The target is the putative ribosomal N-acetyltransferase YdaF from Eubacteriales.

Target sequence: MDHKGTVTLETERLQLRRFTEEDADVNVTGQLLAGWGRRYEEKAYYNWAIVLKELDEPIGNISVLKLNDRTEAAYVGYCMGRQWWGREIMPEALHRVIAFLFCEVGVNRIAACHDSDNPKSGRVMDKAGMKQEGVLRQEGINSQGICDIVWHGILRREFRTW

Starting minibinder: MDDDDDDLDEEELFRAAAELLEEFQELAENGSIEDRRRLAQQLVKIAQRLAEVGGKESFLVIAAAQQLMAELGYPVDFANDDLDLD

Predicted complex (target, then binder):
């Protein structure tokens, strides 16, 4: 693997970039961004704002939340504002990040999960080329307590057909 | 009956998120397993509220909450139903 850090990525309608001071207020969000200033210098740190080019404004986020060097695996998480749902934006962003992690960083495995009570998240992962791998009962936390978690993954050898 | 403060006062929502993130940092080091689980549940709740608000600053806080959840060792799903794919 050759970690590259949070480099700017592009799709037709999206820019995936670092969060900047213009995305933050001077209060809470400014303090968080200041803490991230040093993290963005780390090559194994991946934390993108999803920017819709037409709007030039963040509408979501996508990050590598965990790395496992022993298996060369990256675990991704993401979120998007409700008003942007149903436009295929998140699958487009996720697919671009998967391509970057496989082709430029050289990871072997990419995984993501969702609450079993939120099955539409699985469709995002499926559209980005990931496969459901299993359900871990009572392994996660949602707003109501302990929940079941559905895991999806994709391997580098599966990606080269894109 | 109206819950206007939660919907109309984004500054209070961000301040509540900041307090939660600070409490999380202390309890992640010194808190019980039950305390950590309760805070994880609160992180999910606040992140869902921020995603409903949808302002550009919300995703900076959501990203921070996701990272803290992962540091606690919990699987992270703050993903909204991003995709009515039909």

Nothing here was measured in a lab: the structures and all effects on binding are model predictions.

With Q41I in place, the binder was predicted to outbind the starting design. Gln41, on the binder's third helix, had rested against the target's Gly145. Isoleucine kept that contact and also reached Ser143, so a branched, nonpolar side chain may fit this turn of the target more snugly. This mutant became the baseline.

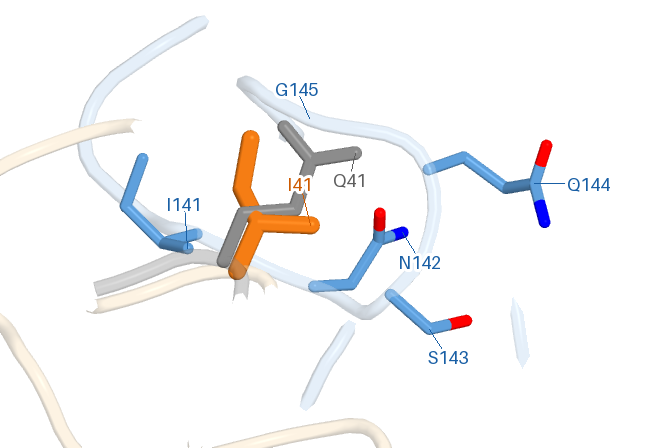
Q41I beside target residues Ile141 to Gly145, with the old side chain in gray, the new one in orange and the target's residues in blue. In every panel, a dashed line is a polar contact in that particular model; the text follows the consensus of the predictions, so the two can differ.

With R37I, A63N, Q66R and D77N, the binder was expected to bind less tightly than the baseline. Ile37 held on to the target's Ile141 but lost Ile146. Asn63 traded alanine's packing against target Phe19 and Trp36 for hydrogen bonds to Asn61 and Ser63, while Arg66 kept glutamine's hydrogen bonds. Asn77 left target His114 and Asp115 for the backbone of Tyr78 and Cys113. The new polar contacts may not have repaid the lost packing.

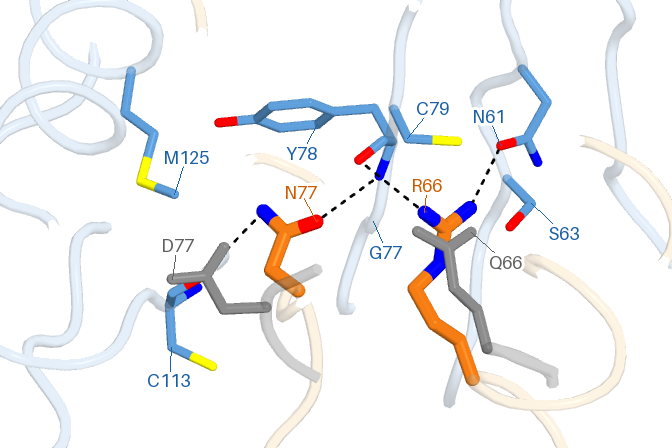
D77N and Q66R, with target Asn61, Ser63, Tyr78 and Cys113.

In the computational screen, the combination of E57R, A64L, E71T and L83S was predicted to weaken binding. The binder's Glu57 had hydrogen-bonded to target Thr29 and the backbone of Asp25 and Val26, whereas arginine bonded only to the backbone of Asp23. Leu64 touched target Leu32 instead of Trp36, Thr71 lost the salt bridge to Arg39, and Ser83 exchanged a hydrophobic patch for polar partners. Any of these could have contributed.

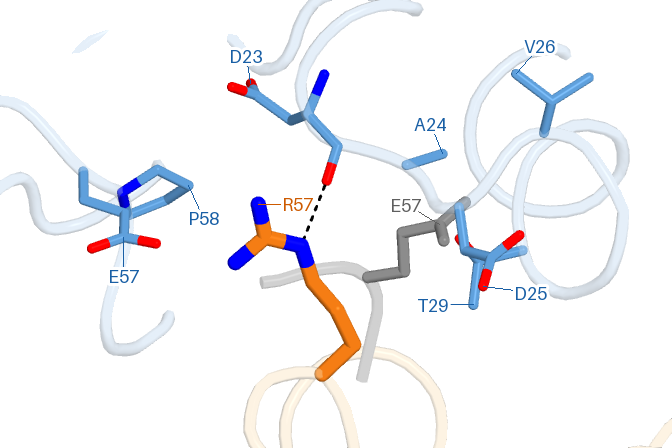
E57R, with target Asp23, Asp25, Val26 and Thr29.

Carrying V44L, E52T, Q67E and D84Q, the binder appeared in the model to underperform the baseline. Thr52 gave up a salt bridge to the target's Arg82. Leu44 shifted from target Ser143 toward Ile141, and the binder's Ile41 lost its contacts, perhaps undoing the earlier gain. Glu67 hydrogen-bonded to target Trp36 and Tyr45 rather than Tyr45 and Asn47, and position 84 stayed peripheral.

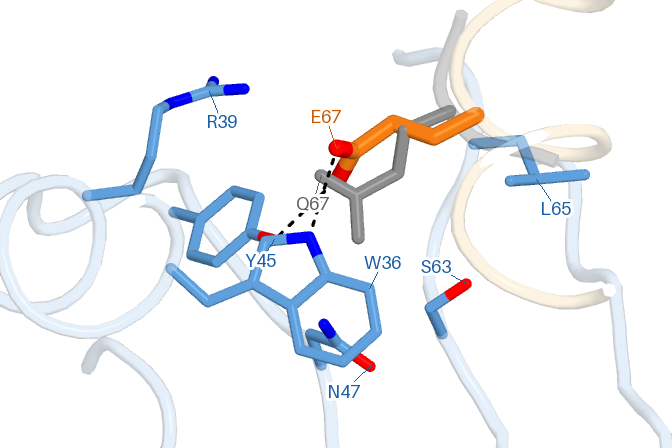
Q67E, with target Trp36, Tyr45 and Asn47.

With A18I alone, the binder was expected to bind less tightly. On the binder's second helix, alanine had only grazed the target's Val28, while isoleucine packed against both Val28 and Leu32. That looked like a good hydrophobic match, but backbone hydrogen bonds to target Arg82 and Glu22 disappeared elsewhere. The extra bulk may have nudged the binder out of position.

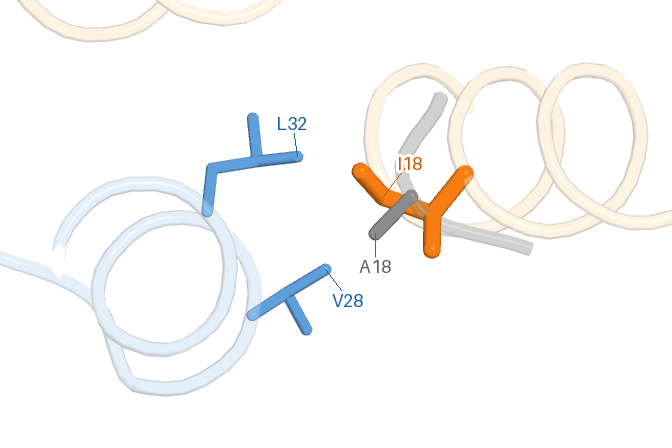
A18I, with target Val28 and Leu32.

The screen predicted that F59M would leave binding about the same. On the binder's fourth helix, methionine occupied the same pocket as phenylalanine, formed by target Phe19, Ile59, Gly60, Met80 and Gly81. A flexible hydrophobic chain seemed to serve as well as a ring. The baseline kept Phe59.

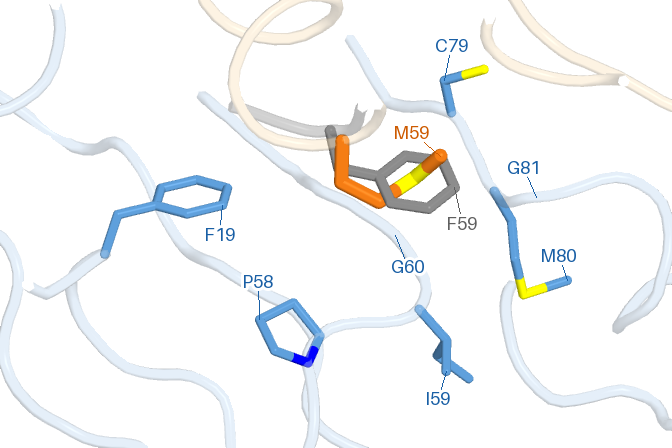
F59M, with target Phe19, Ile59, Gly60, Met80 and Gly81.

With only Q66R in place, the modelled binder fell short of the baseline. The binder's Gln66 had hydrogen-bonded to target Asn61 and the backbone of Tyr78. Arginine kept the Tyr78 bond and lay against Leu65 and Gly77, but let go of Asn61. Since that bond had survived in the earlier mutant containing Arg66, the underlying problem may be a long, charged side chain in a site better suited to a neutral amide.

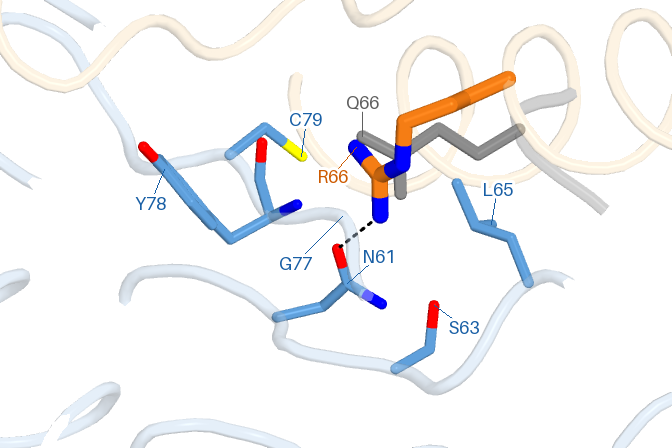
Q66R, with target Asn61, Leu65, Gly77 and Tyr78.

With Q66H, Q67M, D81Y and D84L, weaker binding was expected. His66 made neither of glutamine's hydrogen bonds, and Met67 replaced those to target Tyr45 and Asn47 with packing against Trp36 and Asn47. In the binder's tail, Tyr81 found target Trp85 and Val124, while Leu84 hardly engaged. Stripping hydrogen bonds from the fourth helix was a plausible cost.

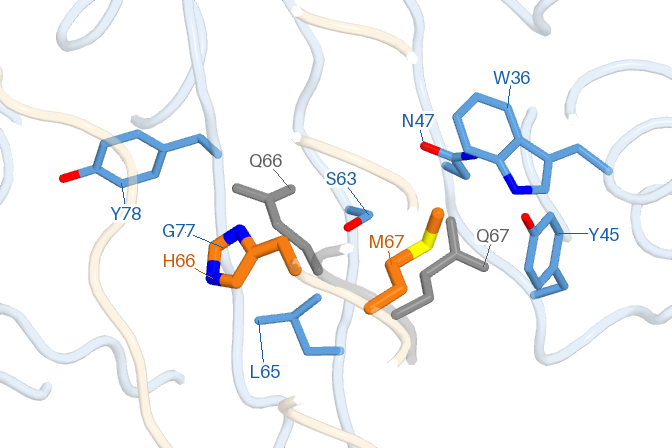
Q67M and Q66H, with target Trp36, Tyr45, Asn47, Leu65 and Tyr78.

In the screen, A51I, E57L, D81P and L85K together were predicted to leave binding roughly unchanged. Ile51 kept alanine's backbone hydrogen bond to target Arg82 and added packing against Cys79, Gly81 and Trp85. Leu57 gave up glutamate's hydrogen bonds, but also removed a negative charge near the target's Asp25. Pro81 settled against target Asp117 and Asn118, and Lys85 made little contact. Gains and losses may have cancelled, and none of these mutations was kept at this point.

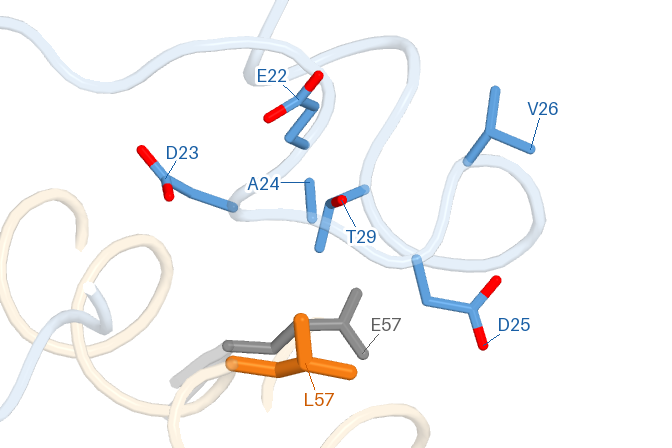
E57L, with target Asp23, Ala24, Asp25 and Thr29.

With A51I, F59M, P75T and D81P in place, the binder was predicted to outbind the baseline. Ile51 packed against target Arg82 and Trp85, Met59 filled the familiar pocket, and Pro81 only brushed the surface. In the loop after the binder's fourth helix, Thr75 lost proline's contacts with target Glu139 and Gly140 but gained a backbone hydrogen bond with Ile141. Unlike proline, threonine has a backbone NH to donate, which could explain that bond. F59M had been neutral alone, but the other mutations were never isolated, so the credit belongs to the set. All four joined Q41I in the new baseline.

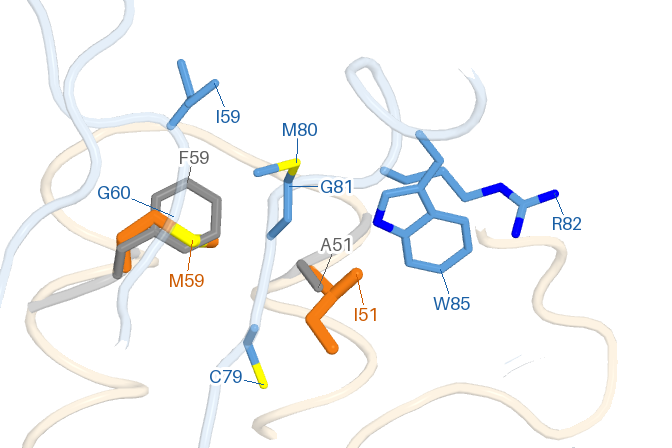
F59M and A51I, with target Ile59, Met80, Gly81, Arg82 and Trp85.

With E52R, the binder was expected to bind about as tightly as this new baseline. Glu52, on the binder's third helix, had formed a salt bridge with target Arg82, which arginine scarcely touched. Reversing the charge had little apparent cost, suggesting that this ion pair contributed little.

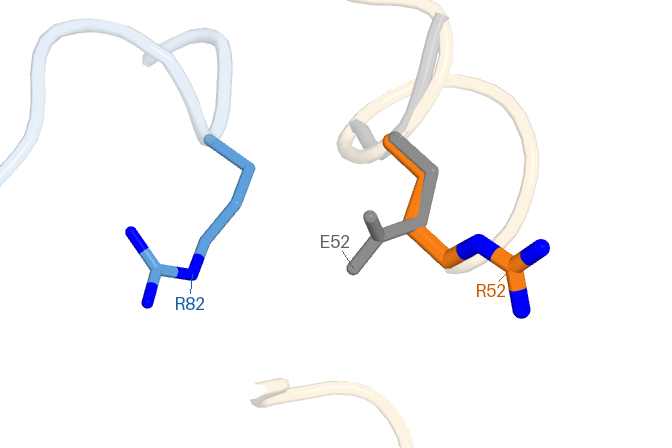
E52R, with target Arg82.

The screen likewise predicted little change for I62V. Valine is a carbon shorter than isoleucine but still reached the target's Cys79 from the fourth helix, so either branched side chain seemed adequate. Ile62 stayed.

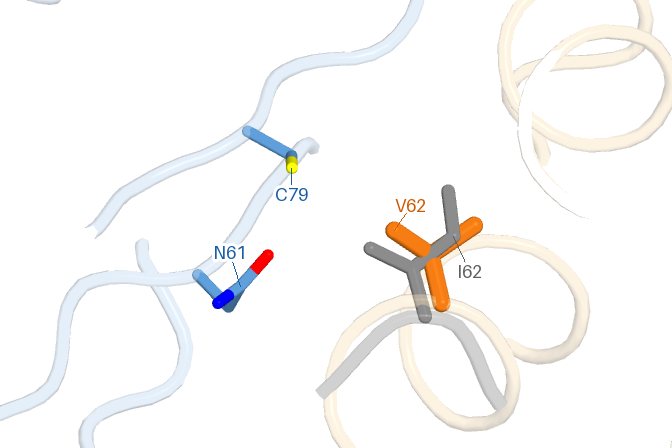
I62V, with target Asn61 and Cys79.

With A79T in place, the binder appeared in the model to match the baseline. In the binder's tail, alanine had only skimmed target Asn118. Threonine packed against Cys79, and its backbone hydrogen-bonded to Asn118. The added contacts brought no clear benefit, and the mutation was not kept.

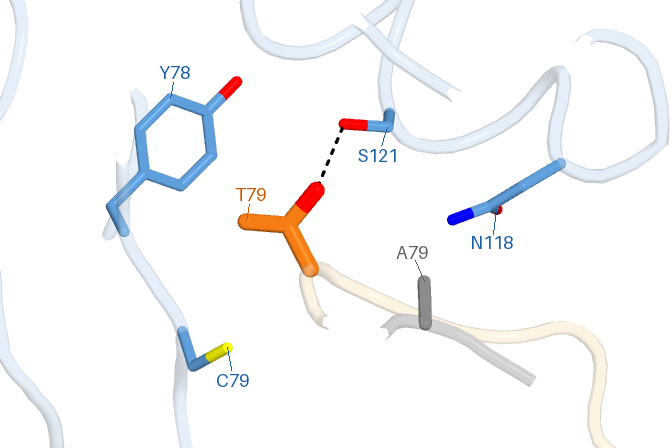
A79T, with target Cys79 and Asn118.

With A40Y, A70Y, E71L and D77R, the binder was expected to bind less tightly. The tyrosines added packing, Tyr40 against target Ile141 and Tyr70 against Leu65 and Lys66, but Leu71 lost the salt bridge to Arg39. Arg77 abandoned aspartate's hydrogen bonds to target Asp115 and Asn118, bonding to the backbone of Ile141 instead. The binder's Gln66 also lost its bond to Asn61. Added bulk apparently did not compensate for the disrupted polar contacts.

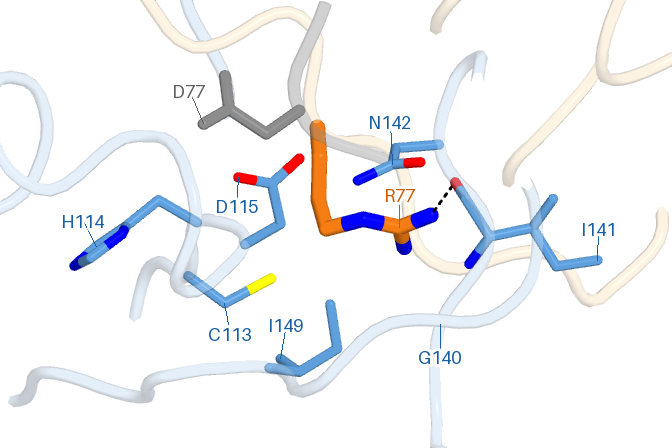
D77R, with target His114, Asp115, Ile141 and Ile149.

In the screen, A70S was predicted to leave binding essentially unchanged. Serine preserved the fourth helix's contact with target Leu65 and added a hydrogen bond to its backbone. That bond may only have replaced one to water, and the baseline kept alanine.

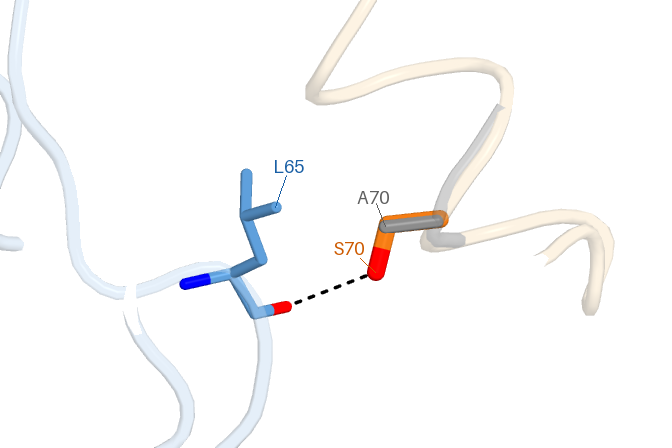
A70S, with target Leu65.

With E11L, M59F, Q66R and L85D in place, the modelled binder underperformed the baseline. Positions 11 and 85 remained marginal, and Phe59 spread further across its pocket, reaching target Pro58, Cys79 and Trp84. Arg66 again lost the hydrogen bond to Asn61. It was the likeliest cause, given its earlier result alone, although this mutant did not separate the effects.

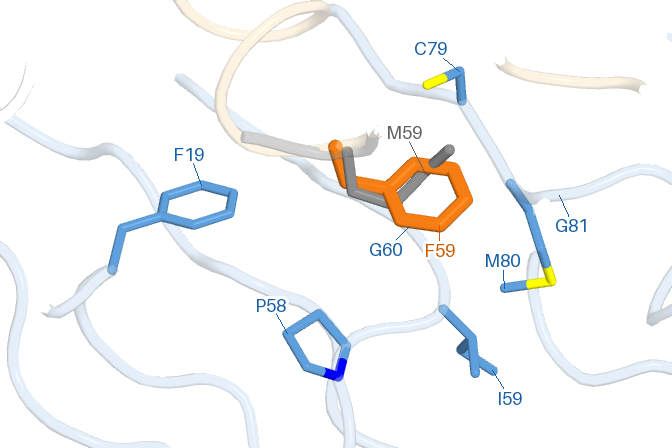
M59F, with target Phe19, Pro58, Ile59, Cys79 and Met80.

With R37L, G54Y, T75V and D84Y, the binder was expected to bind less tightly. Leu37 retained arginine's contacts with target Ile141 and Ile146. Val75 kept the backbone bond with Ile141 and added packing against Glu139 and Trp151. Tyr54 reached target Pro58 and Trp84, while Tyr84 on the binder made little contact. These contacts do not explain the decline, though replacing Gly54 may have strained the loop between the binder's third and fourth helices.

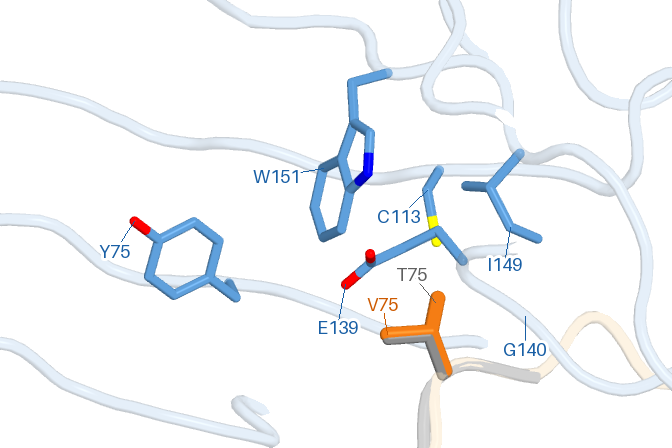
T75V, with target Glu139, Ile149 and Trp151.

The best design overall carried Q41I, A51I, F59M, P75T and D81P. It was predicted to bind better than the starting design, with a confidently modelled interface.

Final sequence: MDDDDDDLDEEELFRAAAELLEEFQELAENGSIEDRRRLAIQLVKIAQRLIEVGGKESMLVIAAAQQLMAELGYTVDFANPDLDLD

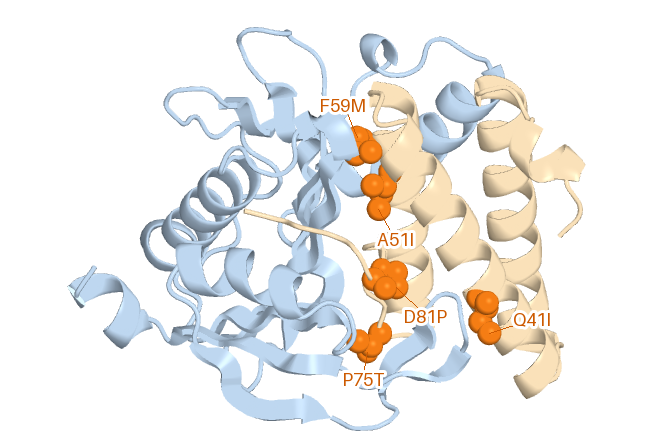
The final complex, with the target in pale blue, the binder in pale orange and side chains that differ from the start as orange spheres.

For this target, the predictions favor a hydrophobic core on the binder's fourth helix: methionine or phenylalanine at 59 in the pocket by target Phe19 and Met80, isoleucine or valine at 62 against Cys79, and Leu60 and Ala63 against Trp36. On the third helix, they favor isoleucine at 41 against target Ser143 and Gly145, the only mutation to improve predicted binding on its own. Ile51 beside target Trp85, and Thr75 pairing its backbone with Ile141, were supported only as part of a set that included Pro81.

Among the binder's polar residues, the predictions most clearly favor glutamine at 66, bonded to target Asn61 and Tyr78. Gln67, Glu71 and Asp77, facing target Tyr45, Arg39 and Asp115 respectively, also look worth keeping, though they were only changed in combinations. Binder positions 52, 70 and 79 tolerated the single mutations tried. The predictions argue against arginine at 66, against isoleucine's bulk at 18, and against assuming that an extra contact means tighter binding.